User: The target is a NIL domain-containing protein from an unclassified Sphingopyxis, possibly just one domain of it.

Target sequence: MTRQFRIVAYPDPQTLPRIIGVFAQRSLIPATLAARLCDGMVQIEVGFDDLDPATAAIVTAKLHEAVLVASARCDVIENAEDGCGAPATPTAAAA

Starting antibody Fv, with heavy (H:) and light (L:) chains each numbered sequentially: VH: QVQLQQSGAELVRPGTSVKVSCKASGYSFSLFDMEWIKQRPGQGLEWIGVIRLAADTINYNEKFRVKATLTADKSSSTAYMQLSSLTSDDSAVYFCARVGFNYWGQGTLVTVSA VL: DIVMTQAAPSVPVTPGESVSISCRSSKSLVDDEGETMLFWFLQRPGQSPQVLIYRVSYRSSGVPDRFSGSGSGTAFTLRISRVEAEDVGVYYCMQLNKKSGTFGSGTRLEIK

Predicted structure:
């Protein structure tokens, strides 16, 4: 069961370090990480293969507190085949 | 490409309600919060509130907490603002804007006329 | 409960010259992380507002480098160098935190 954080943030040199720091402070190692500057905002996706719901909620709340983060949510998606070493597969995830 | 299309102008009587829509396209609607802004004719901008689609929460400017109700329909990618108990002070152009303010609706004129 | 003040309702400028627009807040806008979310917007006649500056000094995508923002705490400035005719409109500052937002009263830029 894959959990994916989907984050919209303001463009800034500190944006990615601060967002990744939220995960690092909880000793979480992302399985996937992608970021794009799109439409004047940075859109960031951070995936975990096995993250418990309580931890996901705490991290989401921490992301919401960050000034550079405009919005954040955590979704459960079915892309376990896109793990380490797998070919990238486009996924349409919304909830 | 990102677009925010608002509903058309409204001419309404005092004491009634009106509902303004803001239909979003070209992006993942449920990931981006939606801001609402008021501008009376010839006047400045006032922040009404934000519906936080990512977090499923709403924050209102206290001035508008009773006046405005923000909702959304994720299946149609449409945000709504309802204004209640209308008075002449509610006559204004109302904008929706996606969080970050890079994209704005075209504005909806609401005129409250006795 | 933050009030944003733009003391000048209008500012005249000669094309090609520079202008500064001031904005003040009733309270410090520095949050617990040391960050300040202060925006500048331009609204041209008959148009929706557009964002120029976020986080005090960062230009939004596509905004010319002749627009710059500065300031801290309670006092903020938008500077427009080499003013062009297309810069005519009303400029608003805005503070935004996680709970609420407040616009300044606006400053009209007039070309003379």
């Amino acid at each position: 069961m894959t959990r994916q954080f989907r984050i919209v943030a303001y463009p800034d040199p500190q944006t990615l370090p601060r967002i990744i720091g939220v995960f690092a402070q909880r000793s979480l190692i992302p399985a996937t990480l992608a970021a794009r500057l799109c439409d004047g905002m940075v859109q960031i996706e951070v995936g975990f293969d096995d993250l418990d719901p309580a931890t996901a909620a705490i991290v989401t709340a921490k992301l919401h507190e960050a000034v550079l983060v405009a919005s954040a949510r955590c979704d459960v998606i079915e892309n376990a085949e896109d793990g380490c070493g797998a070919p990238a597969t486009p996924t349409a995830a919304a909830a | 490409q990102v677009q925010l299309q608002q509903s058309g102008a409204e001419l309404v009587r005092p004491g009634t309600s009106v509902k303004v829509s803001c239909k979003a396209s070209g992006y993942s609607f449920s990931l981006f919060d939606m801001e609402w802004i008021k501008q009376r004719p010839g006047q400045g901008l006032e922040w009404i509130g934000v519906i936080r689609l990512a977090a499923d929460t709403i924050n209102y400017n206290e001035k508008f907490r009773v006046k405005a109700t923000l909702t959304a329909d994720k299946s149609s990618s449409t945000a709504y603002m309802q204004l209640s108990s209308l008075t002449s002070d509610d006559s204004a152009v109302y904008f929706c804007a996606r969080v970050g303010f890079n994209y704005w609706g075209q504005g909806t004129l609401v005129t409250v006329s006795a | 409960d933050i009030v944003m003040t733009q003391a000048a309702p209008s500012v005249p400028v000669t094309p090609g010259e520079s202008v500064s627009i001031s904005c003040r807040s009733s309270k410090s806008l520095v949050d617990d992380e040391g960050e300040t979310m202060l925006f500048w917007f331009l609204q041209r006649p008959g148009q929706s507002p557009q964002v120029l500056i976020y986080r005090v000094s960062y230009r939004s995508s596509g905004v010319p480098d002749r627009f710059s923002g500065s300031g801290s705490g309670t006092a903020f400035t938008l500077r427009i160098s080499r003013v062009e005719a297309e810069d005519v409109g009303v400029y608003y500052c805005m503070q935004l935190n996680k709970k609420s937002g407040t616009f300044g009263s606006g400053t009209r830029l007039e070309i003379k």

Model: All structures and binding outcomes here are predicted from models of the complex, not measured.

User: What happens with H:R98H/L:Y58L?

Model: Predicted binding is sharply reduced, so the starting design remains the reference. Originally, L:Y58 in CDR-L2 hydrogen-bonds to target D12, and H:R98 in CDR-H3 grazes target D39. Leucine cannot make that bond, but the candidate has no reliable modeled pose, so the cause is uncertain.

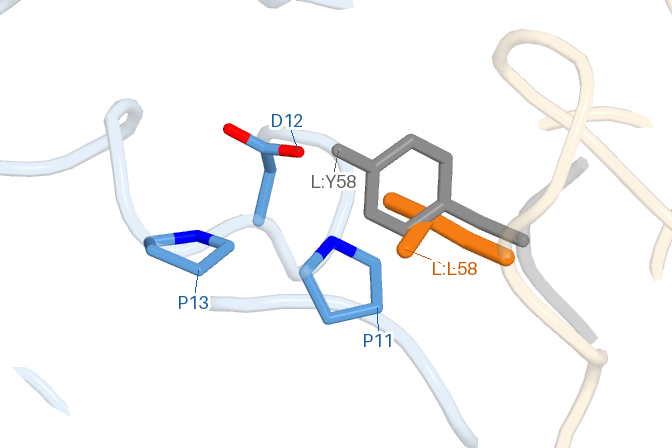
L:Y58L beside target P11, D12 and P13, with the old side chain gray, the new one orange and target residues blue. The close-ups each come from a single predicted structure, whose polar contacts are dashed; the discussion ignores those that don't recur across predictions.

User: What about H:S30A/H:F32Y/H:R52S/H:A54E?

Model: This candidate comes out behind in the prediction. In CDR-H1, H:A30 keeps the backbone hydrogen bond to target R73, and H:Y32 adds one to target Q43. In CDR-H2, H:S52 loses a faint contact with target A70, while H:E54 forms a salt bridge with R73 but approaches target D75. Repulsion there may offset the gains, though no substitution is isolated.

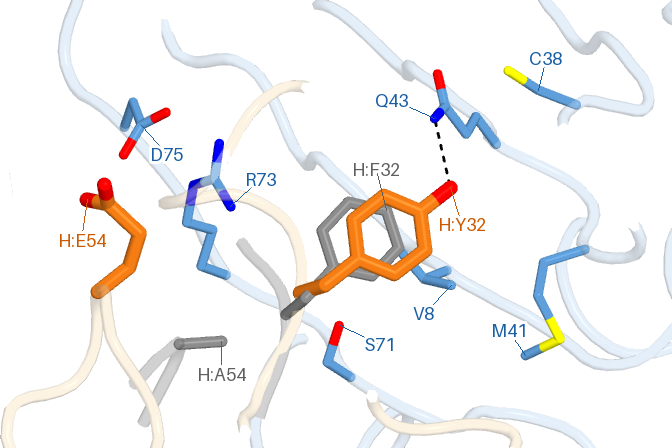
H:F32Y and H:A54E with target V8, Q43, R73 and D75.

User: And H:V99I/L:E33V?

Model: Predicted binding is essentially unchanged, and the reference stays. H:I99 in CDR-H3 rests against target A70, as valine does. L:V33 in CDR-L1 gives up a hydrogen bond to the backbone of target V67 and only brushes target R18, suggesting that bond is dispensable.

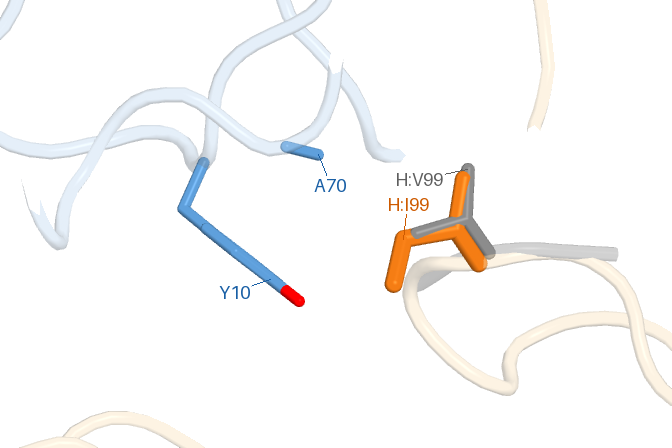
H:V99I near target Y10 and A70.

User: How does L:L96W fare?

Model: It comes out level in the prediction and is not kept. The CDR-L3 leucine just reaches target Y10, and tryptophan finds no lasting contact. Although H:V2 now meets target D39, the larger ring seems to add little.

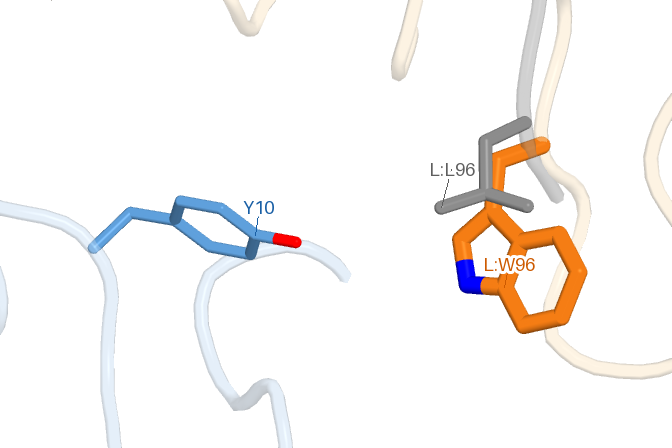
L:L96W near target Y10.

User: What does H:S28Y/H:D33Y do?

Model: It falls far behind in the prediction. In the reference, H:S28 hydrogen-bonds to target R6, and H:D33 lightly contacts target A70 and S71. Bulky rings might crowd these CDR-H1 sites, but the candidate's pose is too uncertain to tell.

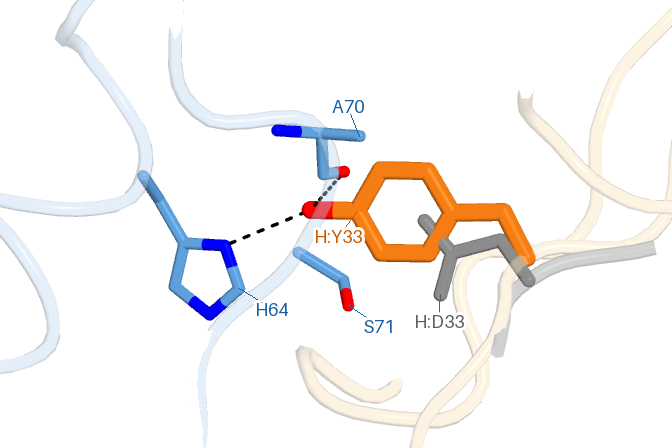
H:D33Y with target H64, A70 and S71.

User: What about H:F32Y/H:V99I?

Model: Predicted binding is improved, and this becomes the reference. H:F32 lies against target V8 and Q43. Tyrosine keeps V8, reaches target M41 and hydrogen-bonds to Q43, plausibly suiting a strand surface that mixes nonpolar and polar groups. H:I99 still meets target A70, and H:V2 gains contact with target D39. The tyrosine is an appealing explanation, but it is not tested alone.

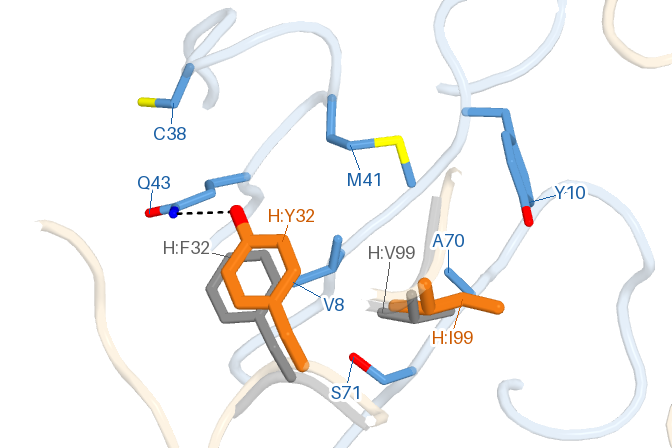
H:F32Y and H:V99I with target V8, M41, Q43 and A70.

User: And H:G26A/H:S30H/H:Y32F/L:R55E?

Model: Predicted binding drops steeply, and no dependable pose emerges. In the reference, H:G26 skims target D39, H:S30 bonds through its backbone to target R73, and H:Y32 bonds to target Q43. L:R55 in CDR-L2 touches target L68 and forms a salt bridge with target D12. Glutamate there would face a like charge, a plausible cause that cannot be separated from the other substitutions.

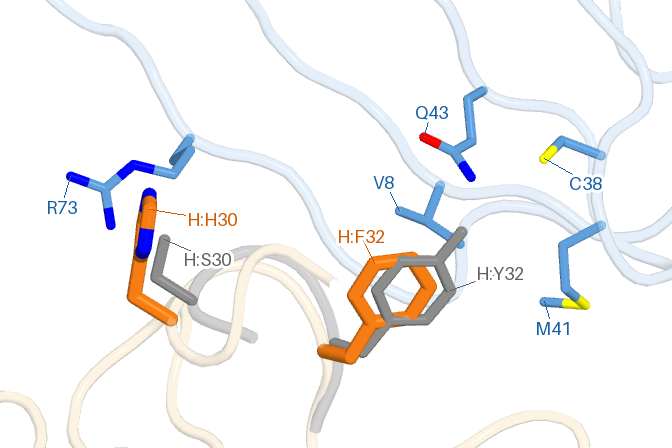
H:Y32F and H:S30H with target V8, M41, Q43 and R73.

User: What does H:N102H change?

Model: Predicted binding stays about the same, as does the reference. The CDR-H3 asparagine grazes target D39 and G40, whereas histidine settles against G40 and M41. H:Y32 loses its own contact with target M41, so this may be an even trade.

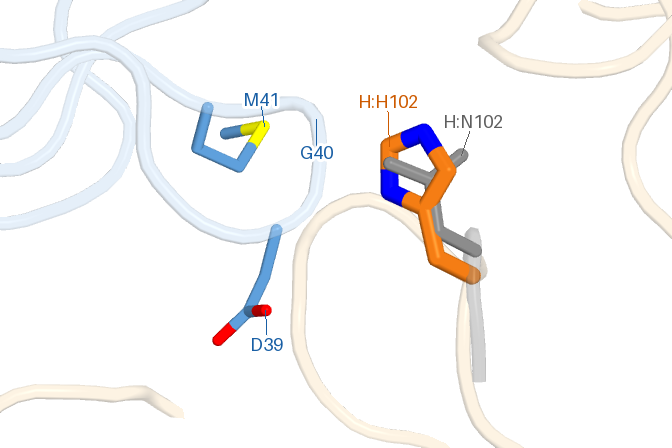
H:N102H beside target D39, G40 and M41.

User: How about H:A54Q/L:D31I/L:E33F/L:M37I?

Model: The prediction puts it far behind. In the reference, H:A54 sits against target R73. In CDR-L1, L:D31 meets target V67, L:E33 brushes A66 and V67, and L:M37 lies against Y10 and V67. The replacements make this loop more hydrophobic, but without a trustworthy pose, the loss cannot be traced.

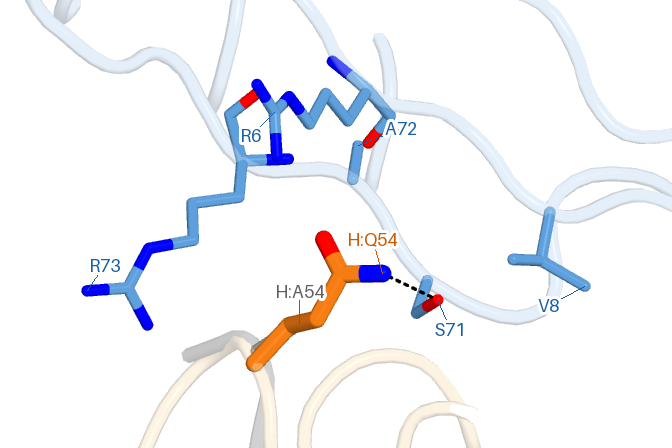
H:A54Q near target S71, A72 and R73.

User: What happens with L:Y58R?

Model: Predicted binding is greatly improved, making this the new reference. By now L:Y58 has only a faint contact with target D12. Arginine forms a salt bridge with it and lies against target P13. As the only substitution, it earns the credit, probably because its long, positive side chain complements the acidic loop.

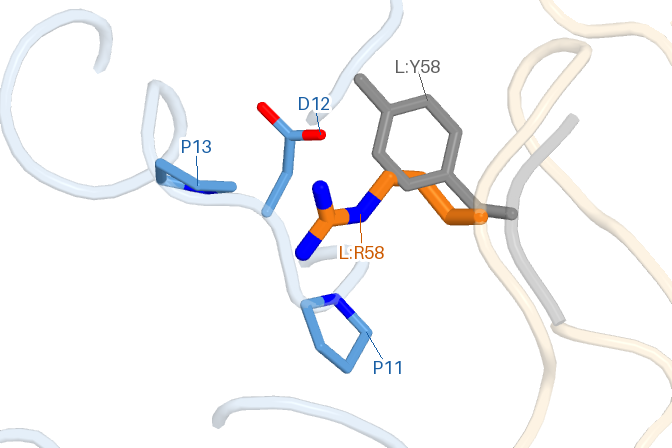
L:Y58R with target P11, D12 and P13.

User: And L:Y54Q?

Model: Predicted binding is reduced, so the tyrosine stays. This framework residue lies against target Y10 and P11 and hydrogen-bonds to the P11 backbone. Glutamine retains only Y10. Contacts shift elsewhere too: H:R98 loses a bond to the backbone of target D39, while L:E33 gains a salt bridge with target R18. The ring likely provides a shape and reach that glutamine lacks.

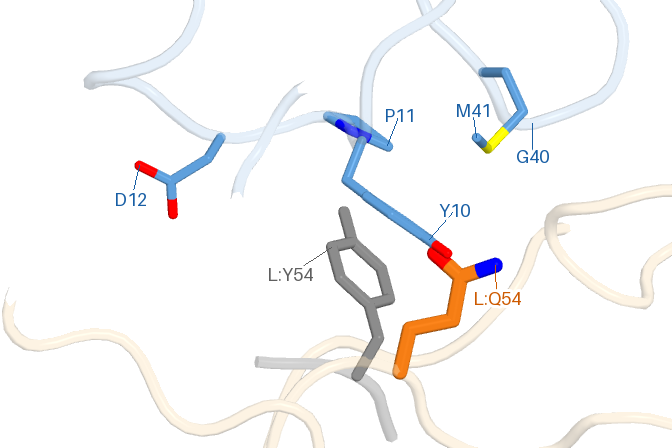
L:Y54Q beside target Y10, P11 and D12.

User: What about H:R52H/L:D31F?

Model: It comes out even in the prediction and is not carried forward. H:R52 has no steady contact, and histidine only brushes target H64. L:F31 loses the aspartate's contact with target V67, while L:K98 trades its contact with target E65 for A70. Neither substituted position appears to contribute much.

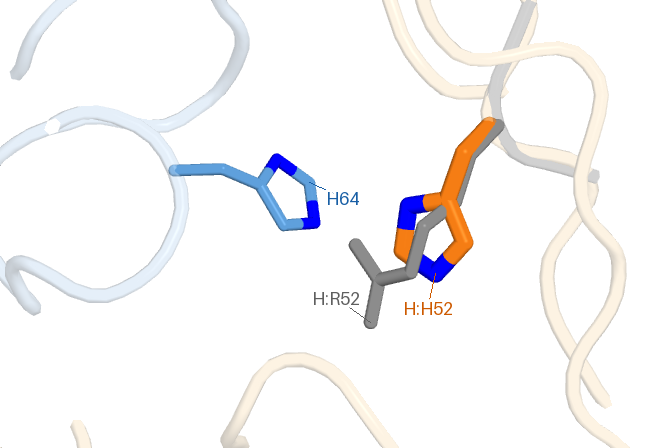
H:R52H near target H64.

User: How does H:Y32F/L:E35R do?

Model: Predicted binding is about unchanged, and the reference holds. H:F32 still touches target V8 and Q43 but loses M41 and the Q43 hydrogen bond. In CDR-L1, L:E35 lies against target V67 and forms a salt bridge with target R18, whereas arginine merely grazes V67. Neither polar interaction seems essential, though H:S28 regaining its bond to target R6 may compensate.

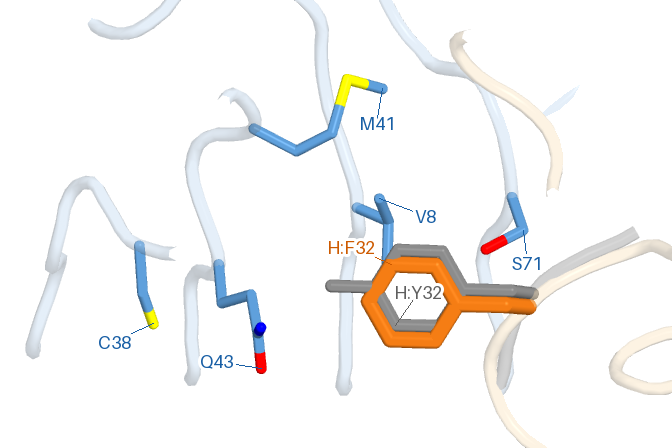
H:Y32F with target V8, M41 and Q43.

User: And H:Y32F/H:A54S/L:E35R/L:M37F?

Model: Predicted binding is strongly reduced. H:F32 again lacks the bond to target Q43, and L:R35 pairs with target D12 while nearing R18. H:S54 loosens the contact with target R73. L:F37 adds target L68 to Y10 and V67, but L:R58 loses target P13. Comparison with the previous candidate implicates H:A54S, L:M37F or both, perhaps because the rigid ring displaces its neighbors.

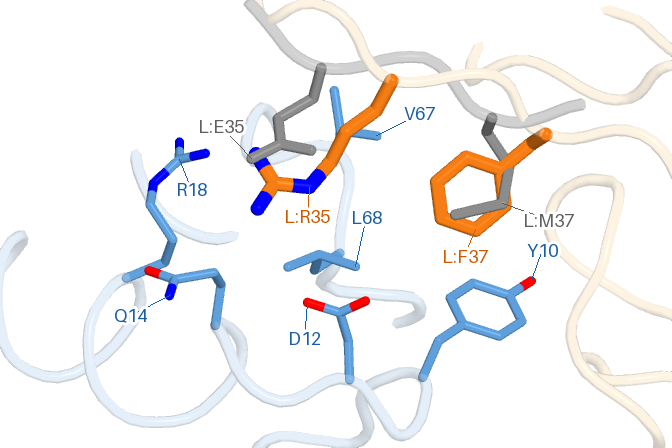
L:E35R and L:M37F with target Y10, D12, R18, V67 and L68.

User: What about H:L53P/L:E35I?

Model: This candidate lands far behind in the prediction. H:P53 loses the leucine's slight contact with target R73. L:I35 lies against target R18, V67 and L68, and L:E33 takes over the salt bridge to R18. These contacts do not explain the drop. Proline may distort CDR-H2, but its effect is not isolated.

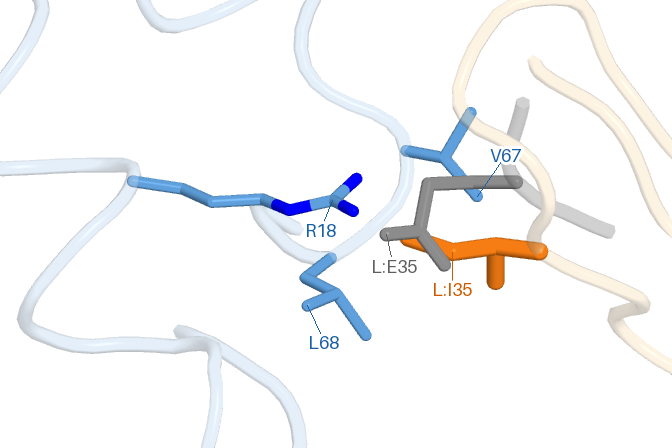
L:E35I with target R18, V67 and L68.

User: What does H:D33N/H:I99V/L:E35R/L:T36A do?

Model: It comes out ahead in the prediction and becomes the reference. H:D33 only skims target A70 and S71, whereas asparagine, whose amide can donate a hydrogen bond, bonds to the A70 backbone. H:V99 keeps the A70 contact, and L:A36 grazes target V67 as threonine does. L:R35 still touches V67 but replaces the salt bridge to target R18 with a like-charge approach. Framework H:K74 is no longer close to target R73. The new bond and that relieved repulsion may help, but no substitution can take sole credit.

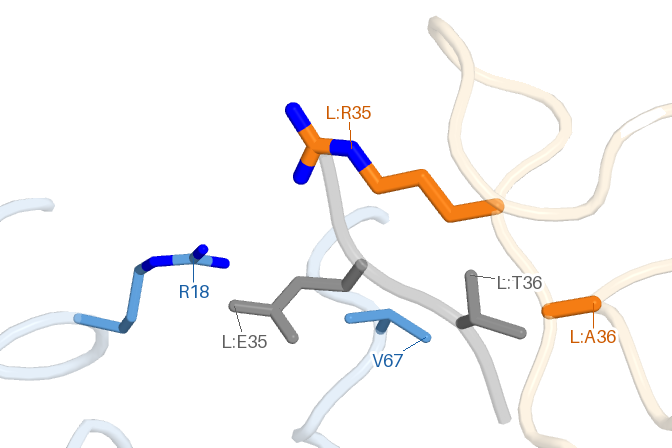
L:E35R and L:T36A near target R18 and V67, with the old binder laid onto the new pose.

User: Which design is best overall?

Model: That last candidate, which is far ahead of the start in predicted binding and has a confidently modeled interface. It carries H:F32Y/H:D33N/L:E35R/L:T36A/L:Y58R, with H:V99 restored.

Final sequence: VH: QVQLQQSGAELVRPGTSVKVSCKASGYSFSLYNMEWIKQRPGQGLEWIGVIRLAADTINYNEKFRVKATLTADKSSSTAYMQLSSLTSDDSAVYFCARVGFNYWGQGTLVTVSA VL: DIVMTQAAPSVPVTPGESVSISCRSSKSLVDDEGRAMLFWFLQRPGQSPQVLIYRVSRRSSGVPDRFSGSGSGTAFTLRISRVEAEDVGVYYCMQLNKKSGTFGSGTRLEIK

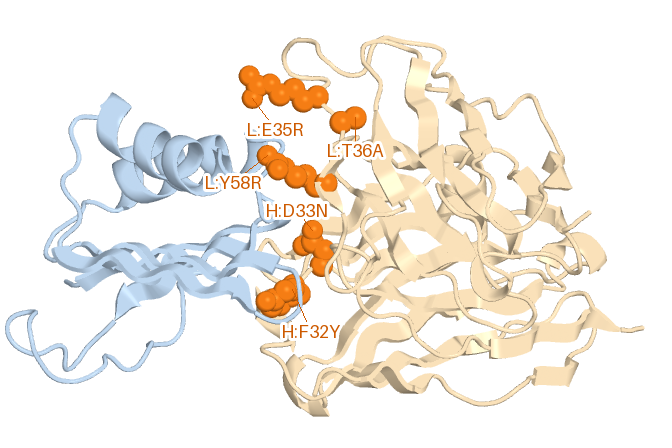
The final complex, with the target pale blue, the binder pale orange and side chains that differ from the start as orange spheres.

User: What does this target want from a binder?

Model: The predictions most clearly favor arginine at L:58, joining L:R55 at target D12, and tyrosine at L:54 against target Y10 and P11. The best model also has the hydrophobic L:M37 and L:F39 against Y10, and L:K98 donating hydrogen bonds to the backbone of target H64, A66 and V69.

On the target's strands, the favored designs place H:L31 and an aromatic H:32 over V8, valine or isoleucine at H:99 against A70, and a small H:A54 beside R73. H:Y32 bonding to Q43 and H:N33 bonding to the A70 backbone fit well, though neither is tested alone.

The predictions argue against replacing L:Y54 with glutamine. With less certainty, since these substitutions come in groups, they disfavor an acid at L:55, leucine at L:58, tyrosines at H:28 and H:33, proline at H:53, and replacing H:A54 or L:M37. Added bulk at L:96 or H:102 brings no predicted gain, and a salt bridge to target R18 appears optional.